The target is the DNA-binding-domain-containing protein of the methylated-DNA-[protein]-cysteine S-methyltransferase type from Archaea, with the sequence: MYKITTEDERKLAKLGAYQQAILRLLAEVPKGKVTTYGDLAKELSKRDTNWSPFASRAVGTTMRNNPCGPQIPCHRVIKSDGTVGNFRGGAKGAVEEKIAMLKDEGVTVRRGKIDLMDFRHKFKK

The starting binder is a nanobody of 115 residues: QLQLVESGGGLVQAGGSMRLSCAASRNIIDYWMGWHRQAPGKQRELVAKIDGDSPGYADSVKGRFTISRDNTKNTVYLQMNSLKVEDTAVYYCAALSEYSDHVYWGQGTQVTVSS

Predicted structure:
């Protein structure tokens, strides 16, 4: 679990409340695990009923605009069908970089897919 | 492909009640269901959600609104009591399965609360 630093707090303070909440939750996802855009939205909604579980698109925007990456690990956020998805707004080579980072962390990636049965992080209640 | 159709909106006086319905085109038992609303010039906001049998509400509607579902009719309801002028908005039904990031939305139904 990544510990948010004073510098991270400075960067996070420039974001809206929802974006901050998503990135703080993402910091809980350890090396060797992944989460999904939908799981982040659902987990925030479980923790605070004012947050919508239907906001996975806004989660994607938050990942694209993460000011604390890769320490707050947006590369660990993938699609619910197990596909790796975009990284750094679709910049050239970015998906390959995301896959390399996940593999270095012990996540098995085959043809751009990750088995969520093996690697999906389960948030604590 | 899941299709959602809202109904039951209209004009109501403050303090009144209204029930919205959301009919789904297929079985919704494994879906998170919910209601959002969007007032003019505002962002769409969550009103209520239901995960299985576990409802949740935005603070602004707690104690006044009740979400429920009838899986045999593939329908979700929003009972709105003690309505306020600030409840005026277009209300949207939403559905999300455990296995997808894709949110299905209805077309919306207008609720107008007059003073």
């Amino acid at each position: 679990m990544y510990k948010i630093t004073t510098e991270d707090e400075r960067k996070l303070a420039k974001l809206g409340a929802y974006q901050q909440a998503i990135l703080r939750l993402l910091a809980e996802v350890p090396k060797g695990k992944v989460t999904t855009y939908g799981d982040l939205a659902k987990e925030l909604s479980k923790r605070d009923t004012n947050w919508s579980p239907f906001a996975s698109r806004a989660v994607g925007t938050t990942m694209r605009n993460n000011p604390c990456g890769p320490q707050i690990p947006c590369h660990r956020v993938i699609k619910s069908d197990g596909t790796v998805g975009n990284f750094r707004g679709g910049a050239k080579g970015a998906v390959e970089e995301k896959i390399a980072m996940l593999k270095d962390e012990g996540v098995t990636v085959r043809r751009g897919k990750i088995d969520l049965m093996d690697f999906r992080h389960k948030f604590k209640k | 492909q899941l299709q959602l159709v809202e109904s039951g909106g209209g004009l109501v006086q403050a303090g009144g009640s209204m029930r919205l319905s959301c009919a789904a085109s297929r079985n919704i038992i494994d879906y998170w269901m919910g209601w959002h609303r969007q007032a003019p010039g505002k962002q769409r906001e969550l009103v209520a959600k239901i995960d299985g049998d576990s409802p949740g509400y935005a603070d602004s509607v707690k104690g006044r609104f009740t979400i429920s579902r009838d899986n045999t009719k593939n329908t979700v309801y929003l009972q709105m009591n003690s309505l306020k002028v600030e409840d005026t908005a277009v209300y949207y039904c939403a559905a999300l399965s455990e296995y997808s990031d894709h949110v299905y939305w209805g077309q919306g139904t207008q609720v107008t609360v007059s003073s």

The site includes a target helix bearing Lys42, Ser45 and Lys46, the following loop from Thr49 to Phe54, and a separate loop around Ser80. The binder surrounds target Phe54 with Trp32 of CDR1, His36 and Leu46 of the framework, and Ala94, Leu96 and Val103 of CDR3. Numbering is sequential along each chain and follows no antibody convention. All structures and outcomes described here are computational predictions, and none comes from an assay. Each candidate is made from the incumbent, the best design so far, and compared with it.

With W32Y/Y99T, in CDR1 and CDR3, the binder is predicted to bind less tightly. Its Trp32 lies against target Lys42, Lys46, Pro53 and Phe54, whereas its Tyr99 only grazes target Ser80. The candidate cannot be placed reliably on the target, and neither swap can be blamed alone. The starting design remains the incumbent.

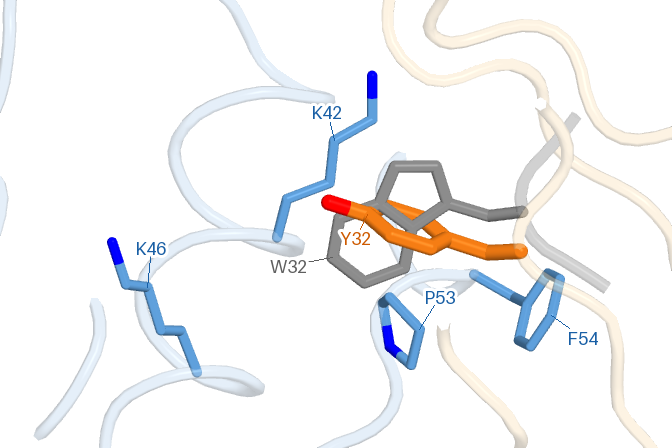
The W32Y swap, with the old side chain in gray, the new one in orange, and target Lys42, Lys46, Pro53 and Phe54 in blue. These views use one predicted model apiece and draw its polar contacts as dashes; only those that persist from model to model count as bonds in the text.

If S97G is made in CDR3, binding is expected to be better. Glycine keeps the backbone hydrogen bond that serine makes to target Lys42. Elsewhere, binder Tyr57 and Asp59 lose hydrogen bonds to target Thr49 and Asn50, and binder Glu98 loses its salt bridge to target Lys42. These contacts do not explain the gain, although glycine may let the loop bend with less strain. The swap is carried forward.

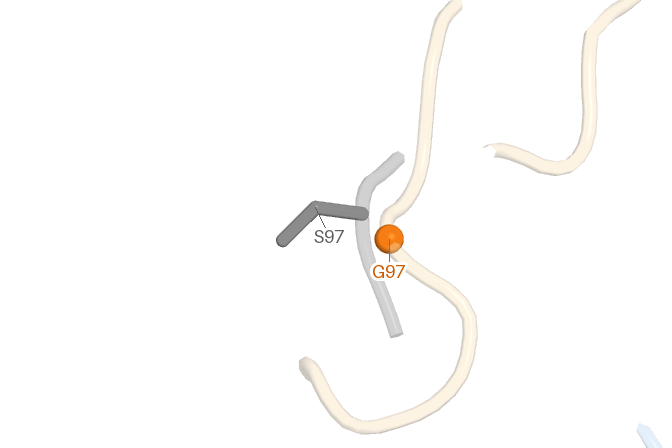
The S97G swap in the binder.

When it comes to D51E/Y99Q, in CDR2 and CDR3, predicted binding gets better. Binder Gln99 forms a hydrogen bond to target Arg120, which the tyrosine only brushes, while binder Glu51, like the aspartate, makes marginal contact with target Lys46. Binder Asp59 regains its bond to target Asn50, and binder Asp101 stops resting against target Tyr37. Credit cannot be divided between the swaps, and both enter the incumbent.

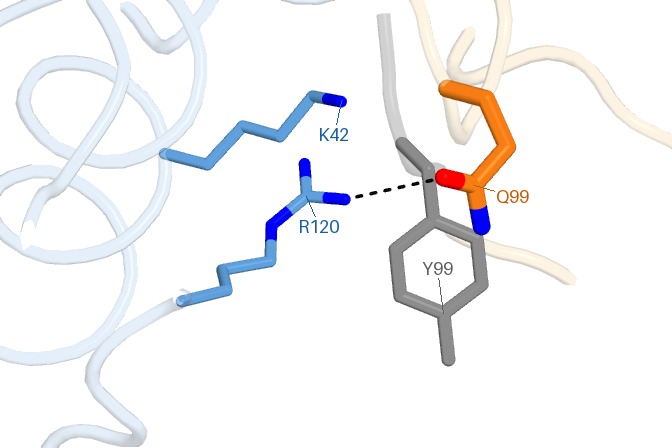
The Y99Q swap, with target Lys42 and Arg120.

In the computation, W32Y alone is predicted to weaken binding. Tyrosine still meets target Lys42, Pro53 and Phe54 but no longer lies against Lys46, and a new backbone hydrogen bond from binder Ser100 to target Lys42 does not compensate. The larger indole probably covers the aliphatic stems of both lysines better, and the incumbent keeps it.

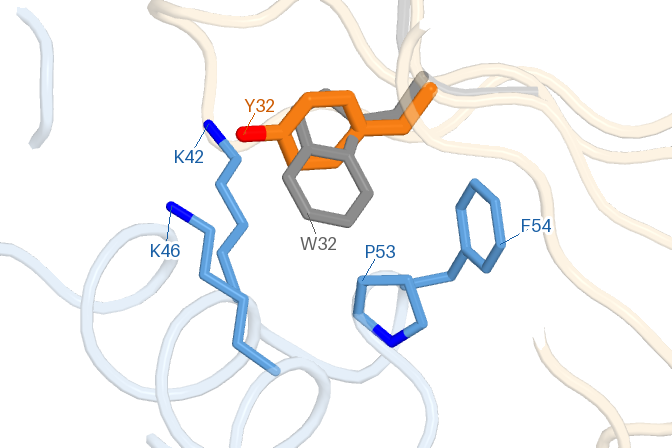
The W32Y swap, with target Lys42, Lys46, Pro53 and Phe54.

With L96V in CDR3, the modelled binder appears to bind more tightly. Valine preserves leucine's contacts with target Lys42 and Phe54. Further along the loop, binder Gln99 and Ser100 gain backbone hydrogen bonds to target Arg120 and Lys42 respectively, and binder Asp101 returns to target Tyr37. The shorter side chain may allow CDR3 to settle closer to the surface. This candidate becomes the incumbent.

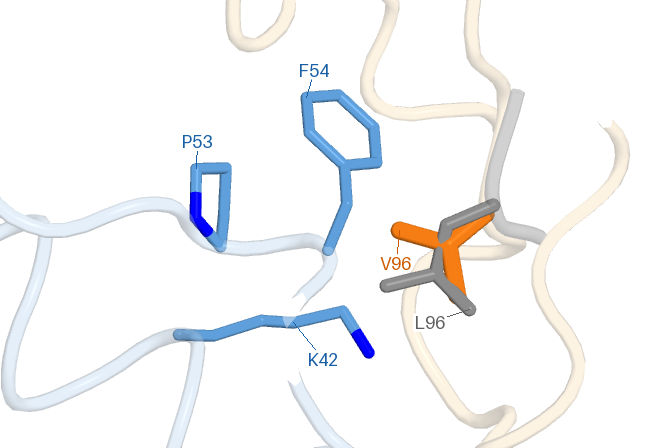
The L96V swap, with target Lys42, Pro53 and Phe54.

If Q99L/S100T is made in CDR3, binding is expected to be comparable. Leucine exchanges glutamine's side-chain hydrogen bond to target Arg120 for nonpolar contact with the same residue, and both binder positions keep their backbone bonds, to target Arg120 and Lys42. Those surviving bonds may account for the tolerance. Neither swap is adopted.

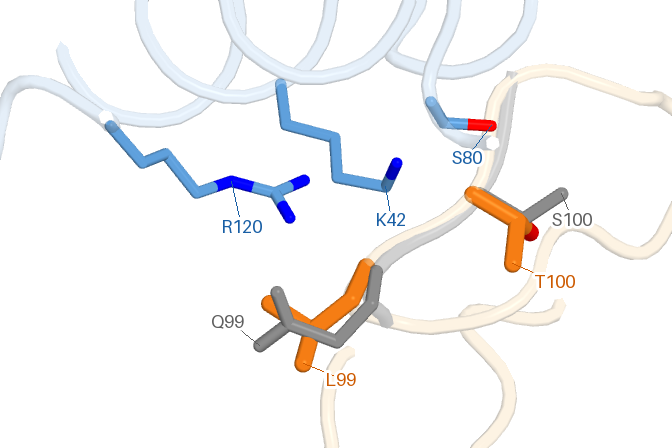
The Q99L/S100T swaps, with target Lys42, Ser80 and Arg120.

As for Q99T, predicted binding stays where it was. Threonine gives up the side-chain hydrogen bond to target Arg120 and retains the backbone one. Together with the leucine candidate, this suggests that the glutamine amide contributes little in the present design. The incumbent stands.

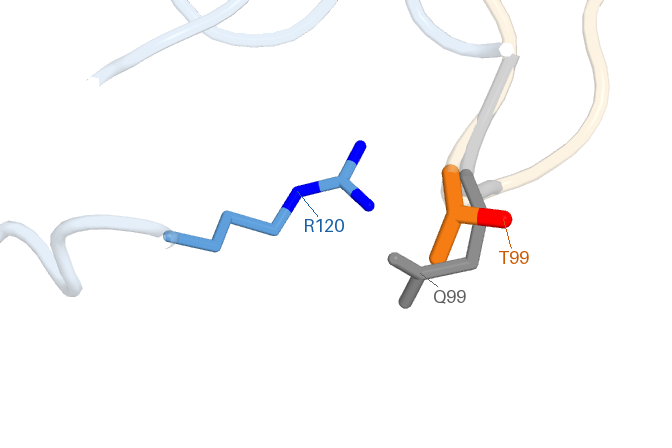
The Q99T swap, with target Arg120.

The CDR1 swap W32Q is computed to weaken binding. Glutamine stays against target Pro53 but loses tryptophan's contacts with target Lys42, Lys46 and Phe54. A narrow, polar side chain seems a poor substitute for a broad aromatic face, and it is not carried forward.

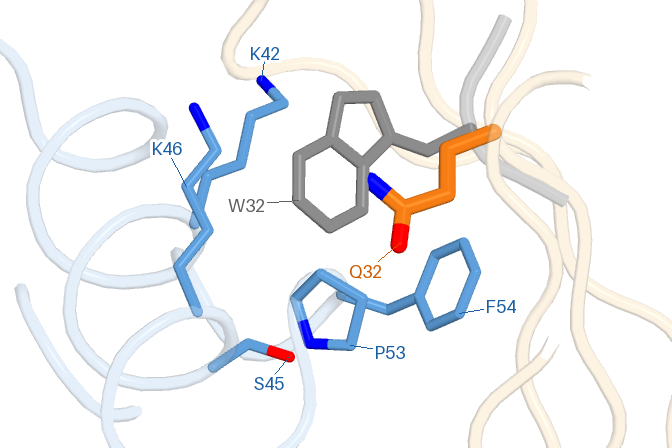
The W32Q swap, with target Lys42, Ser45, Lys46, Pro53 and Phe54.

With A94V, at the base of CDR3, the binder is predicted to bind far less tightly. The alanine methyl group sits against target Phe54, and with valine no dependable model of the complex emerges. A branched side chain plausibly crowds the space that receives the phenyl ring. Alanine stays.

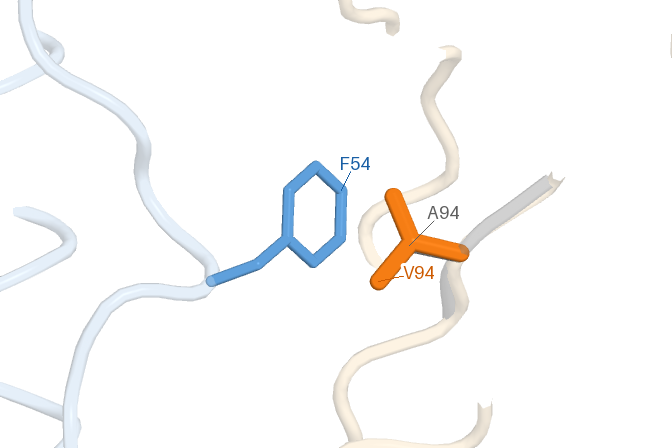
The A94V variant laid onto the incumbent's pose, with target Phe54.

If W32E is made, binding is expected to be poorer. Glutamate forms a salt bridge with target Lys42, but of tryptophan's packing partners it keeps only target Pro53. Binder Val96, Gly97 and Ser100 also lose their contacts with target Lys42. Charge pairing apparently cannot replace the indole, which may also help position that lysine for CDR3. The candidate is set aside.

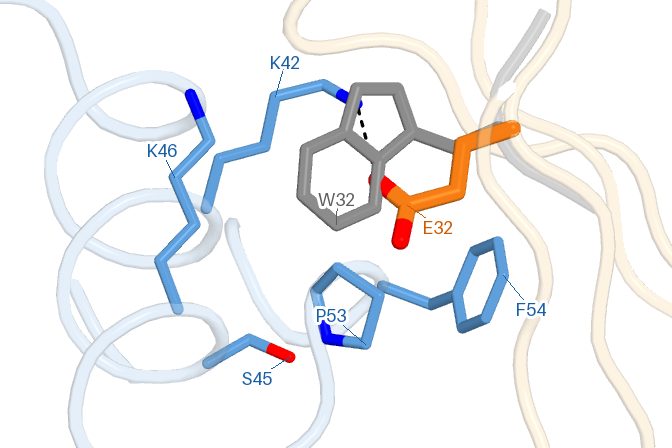
The W32E swap, with target Lys42, Ser45, Lys46, Pro53 and Phe54.

When it comes to M33A in CDR1, computed binding is about the same. Methionine and alanine alike only skim target Phe54, so shortening the side chain removes little from the interface. Binder Asp101 loses its contact with target Tyr37 at no evident cost. The incumbent retains methionine.

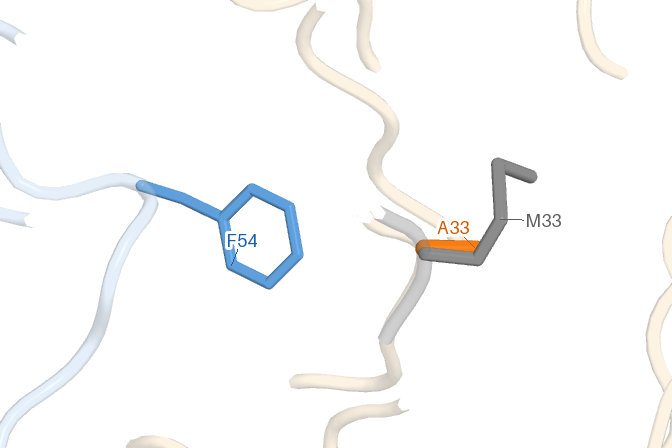
The M33A swap, with target Phe54.

In the computation, K49Y in CDR2 is predicted to weaken binding. Like lysine, tyrosine hydrogen-bonds to the backbone and side chain of target Ser45 and leans on Pro53, and it adds contacts with target Thr49 and Phe54. The contacts therefore do not explain the loss, though lysine's charge or flexibility may matter. The swap is rejected.

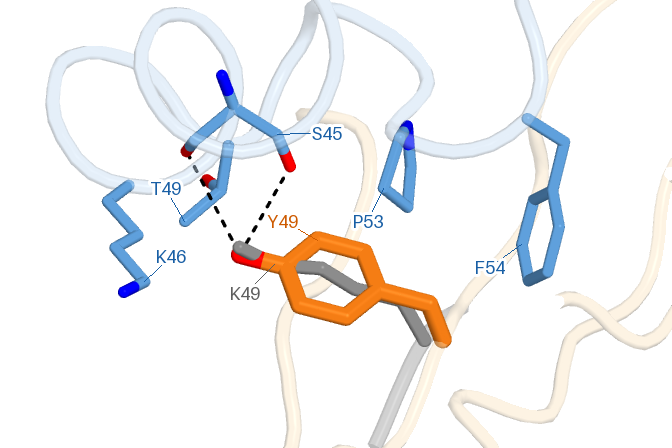
The K49Y swap, with target Ser45, Lys46, Thr49, Pro53 and Phe54.

With K49E, the binder is predicted to hold the target much less tightly. No trustworthy bound arrangement is found, so the reason must be inferred. A carboxylate cannot donate the hydrogen bond that lysine offers the backbone of target Ser45, and it reverses the charge at this position. Lysine is kept.

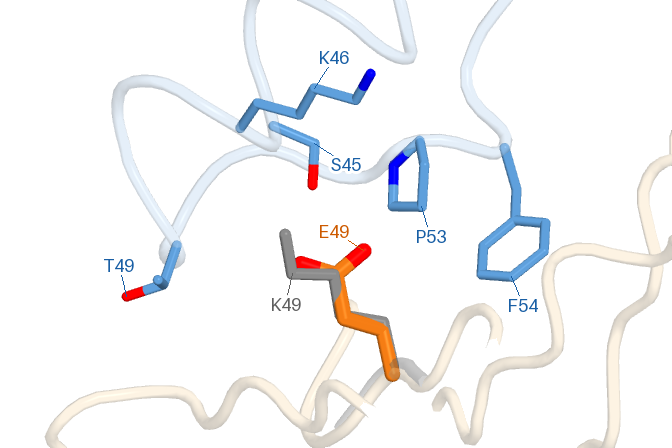
The K49E variant laid onto the incumbent's pose, with target Ser45, Lys46, Thr49, Pro53 and Phe54.

If K49D is made, binding is expected to be far poorer. The candidate's position on the target is again uncertain. Aspartate also lacks a side-chain donor for target Ser45 and has little length to lay along Pro53. Tyrosine, which can donate, costs less than either acid, consistent with a need for a donor here. The incumbent is unchanged.

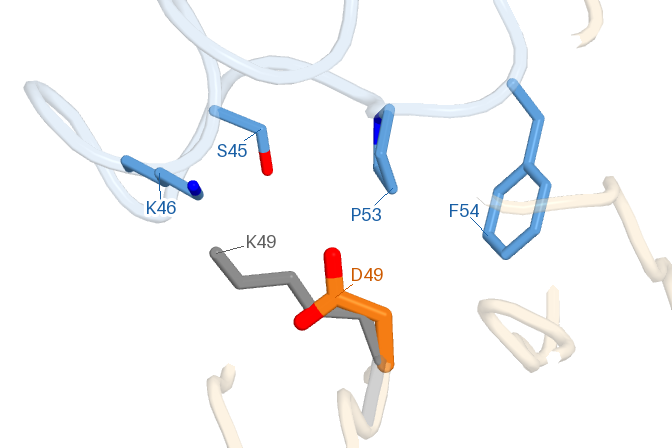
The K49D variant laid onto the incumbent's pose, with target Ser45, Lys46, Pro53 and Phe54.

As for S100R in CDR3, predicted binding gets much worse. Serine bonds to target Lys42 through its backbone, whereas the arginine candidate yields no reliable complex. Since threonine is tolerated in Q99L/S100T, the likely difficulty is arginine's bulk, or its positive charge beside the target lysine. Serine remains.

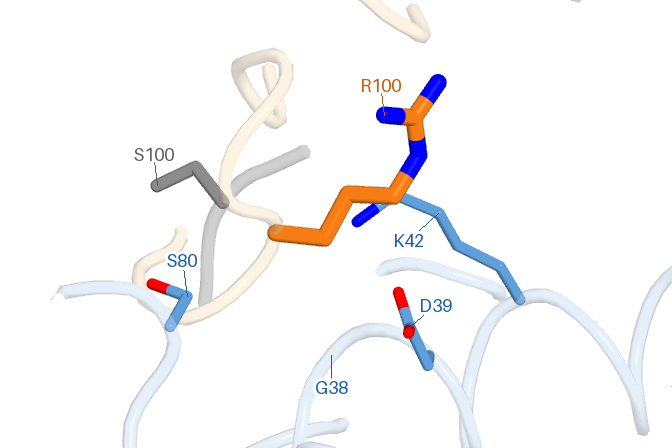
The S100R variant laid onto the incumbent's pose, with target Gly38, Asp39, Lys42 and Ser80.

The CDR3 swap D101Y is computed to weaken binding severely. The aspartate side chain hydrogen-bonds to the backbone of target Gly38 and Ser80 and to the Ser80 hydroxyl. Its own backbone bonds to target Ser56 and Ser80, and it nestles against target Tyr37, Lys79 and Ser80. The tyrosine candidate cannot be positioned with confidence, presumably because a large ring cannot stand in for a compact carboxylate in this polar niche. It is discarded.

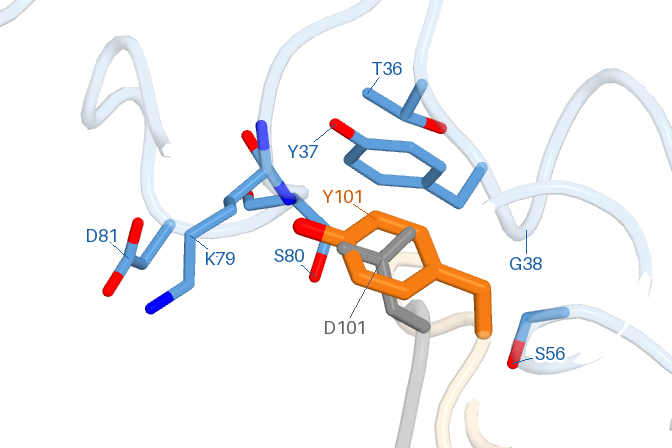
The D101Y variant laid onto the incumbent's pose, with target residues including Tyr37, Gly38, Ser56, Lys79 and Ser80.

The best design overall carries D51E/L96V/S97G/Y99Q: QLQLVESGGGLVQAGGSMRLSCAASRNIIDYWMGWHRQAPGKQRELVAKIEGDSPGYADSVKGRFTISRDNTKNTVYLQMNSLKVEDTAVYYCAAVGEQSDHVYWGQGTQVTVSS

It is predicted to bind far better than the starting nanobody, and its interface is modelled with confidence. In this model, binder Glu51 also forms a salt bridge with target Lys46, which is not seen when that swap first appears, and binder Trp105 joins the residues around target Phe54.

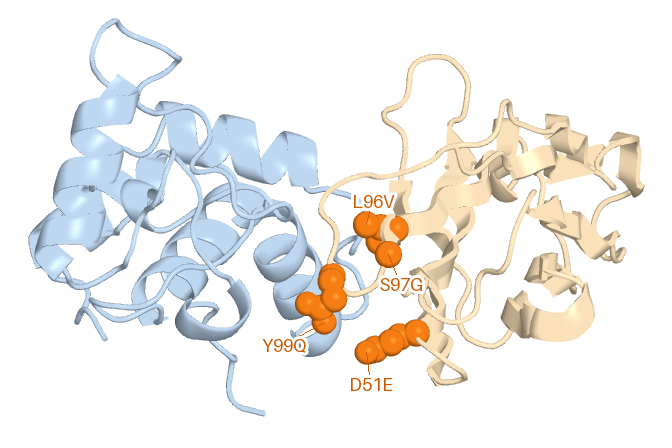
The whole final complex, with the target in pale blue, the binder in pale orange, and side chains that differ from the start as orange spheres.

The predictions favor a binder that fits closely around target Pro53 and Phe54 and is anchored by hydrogen bonds nearby. Binder position 32 needs a broad aromatic surface, with tryptophan preferred to tyrosine, glutamine or glutamate. Compact nonpolar side chains suit its partners, alanine at 94 and valine at 96, while binder His36, Leu46, Val103 and Trp105 complete the enclosure but are untested. The favored polar anchors are binder Lys49, a flexible donor to target Ser45, and binder Asp101, a small acceptor for target Gly38 and Ser80.

Binder positions 97, 99 and 100 engage target Lys42 and Arg120 largely through the backbone. Glycine is favored at 97 and a small side chain at 100, while 99 accepts glutamine, threonine or leucine. The swaps most to be avoided, according to the predictions, are an acid at binder position 49, valine at 94, arginine at 100 and tyrosine at 101.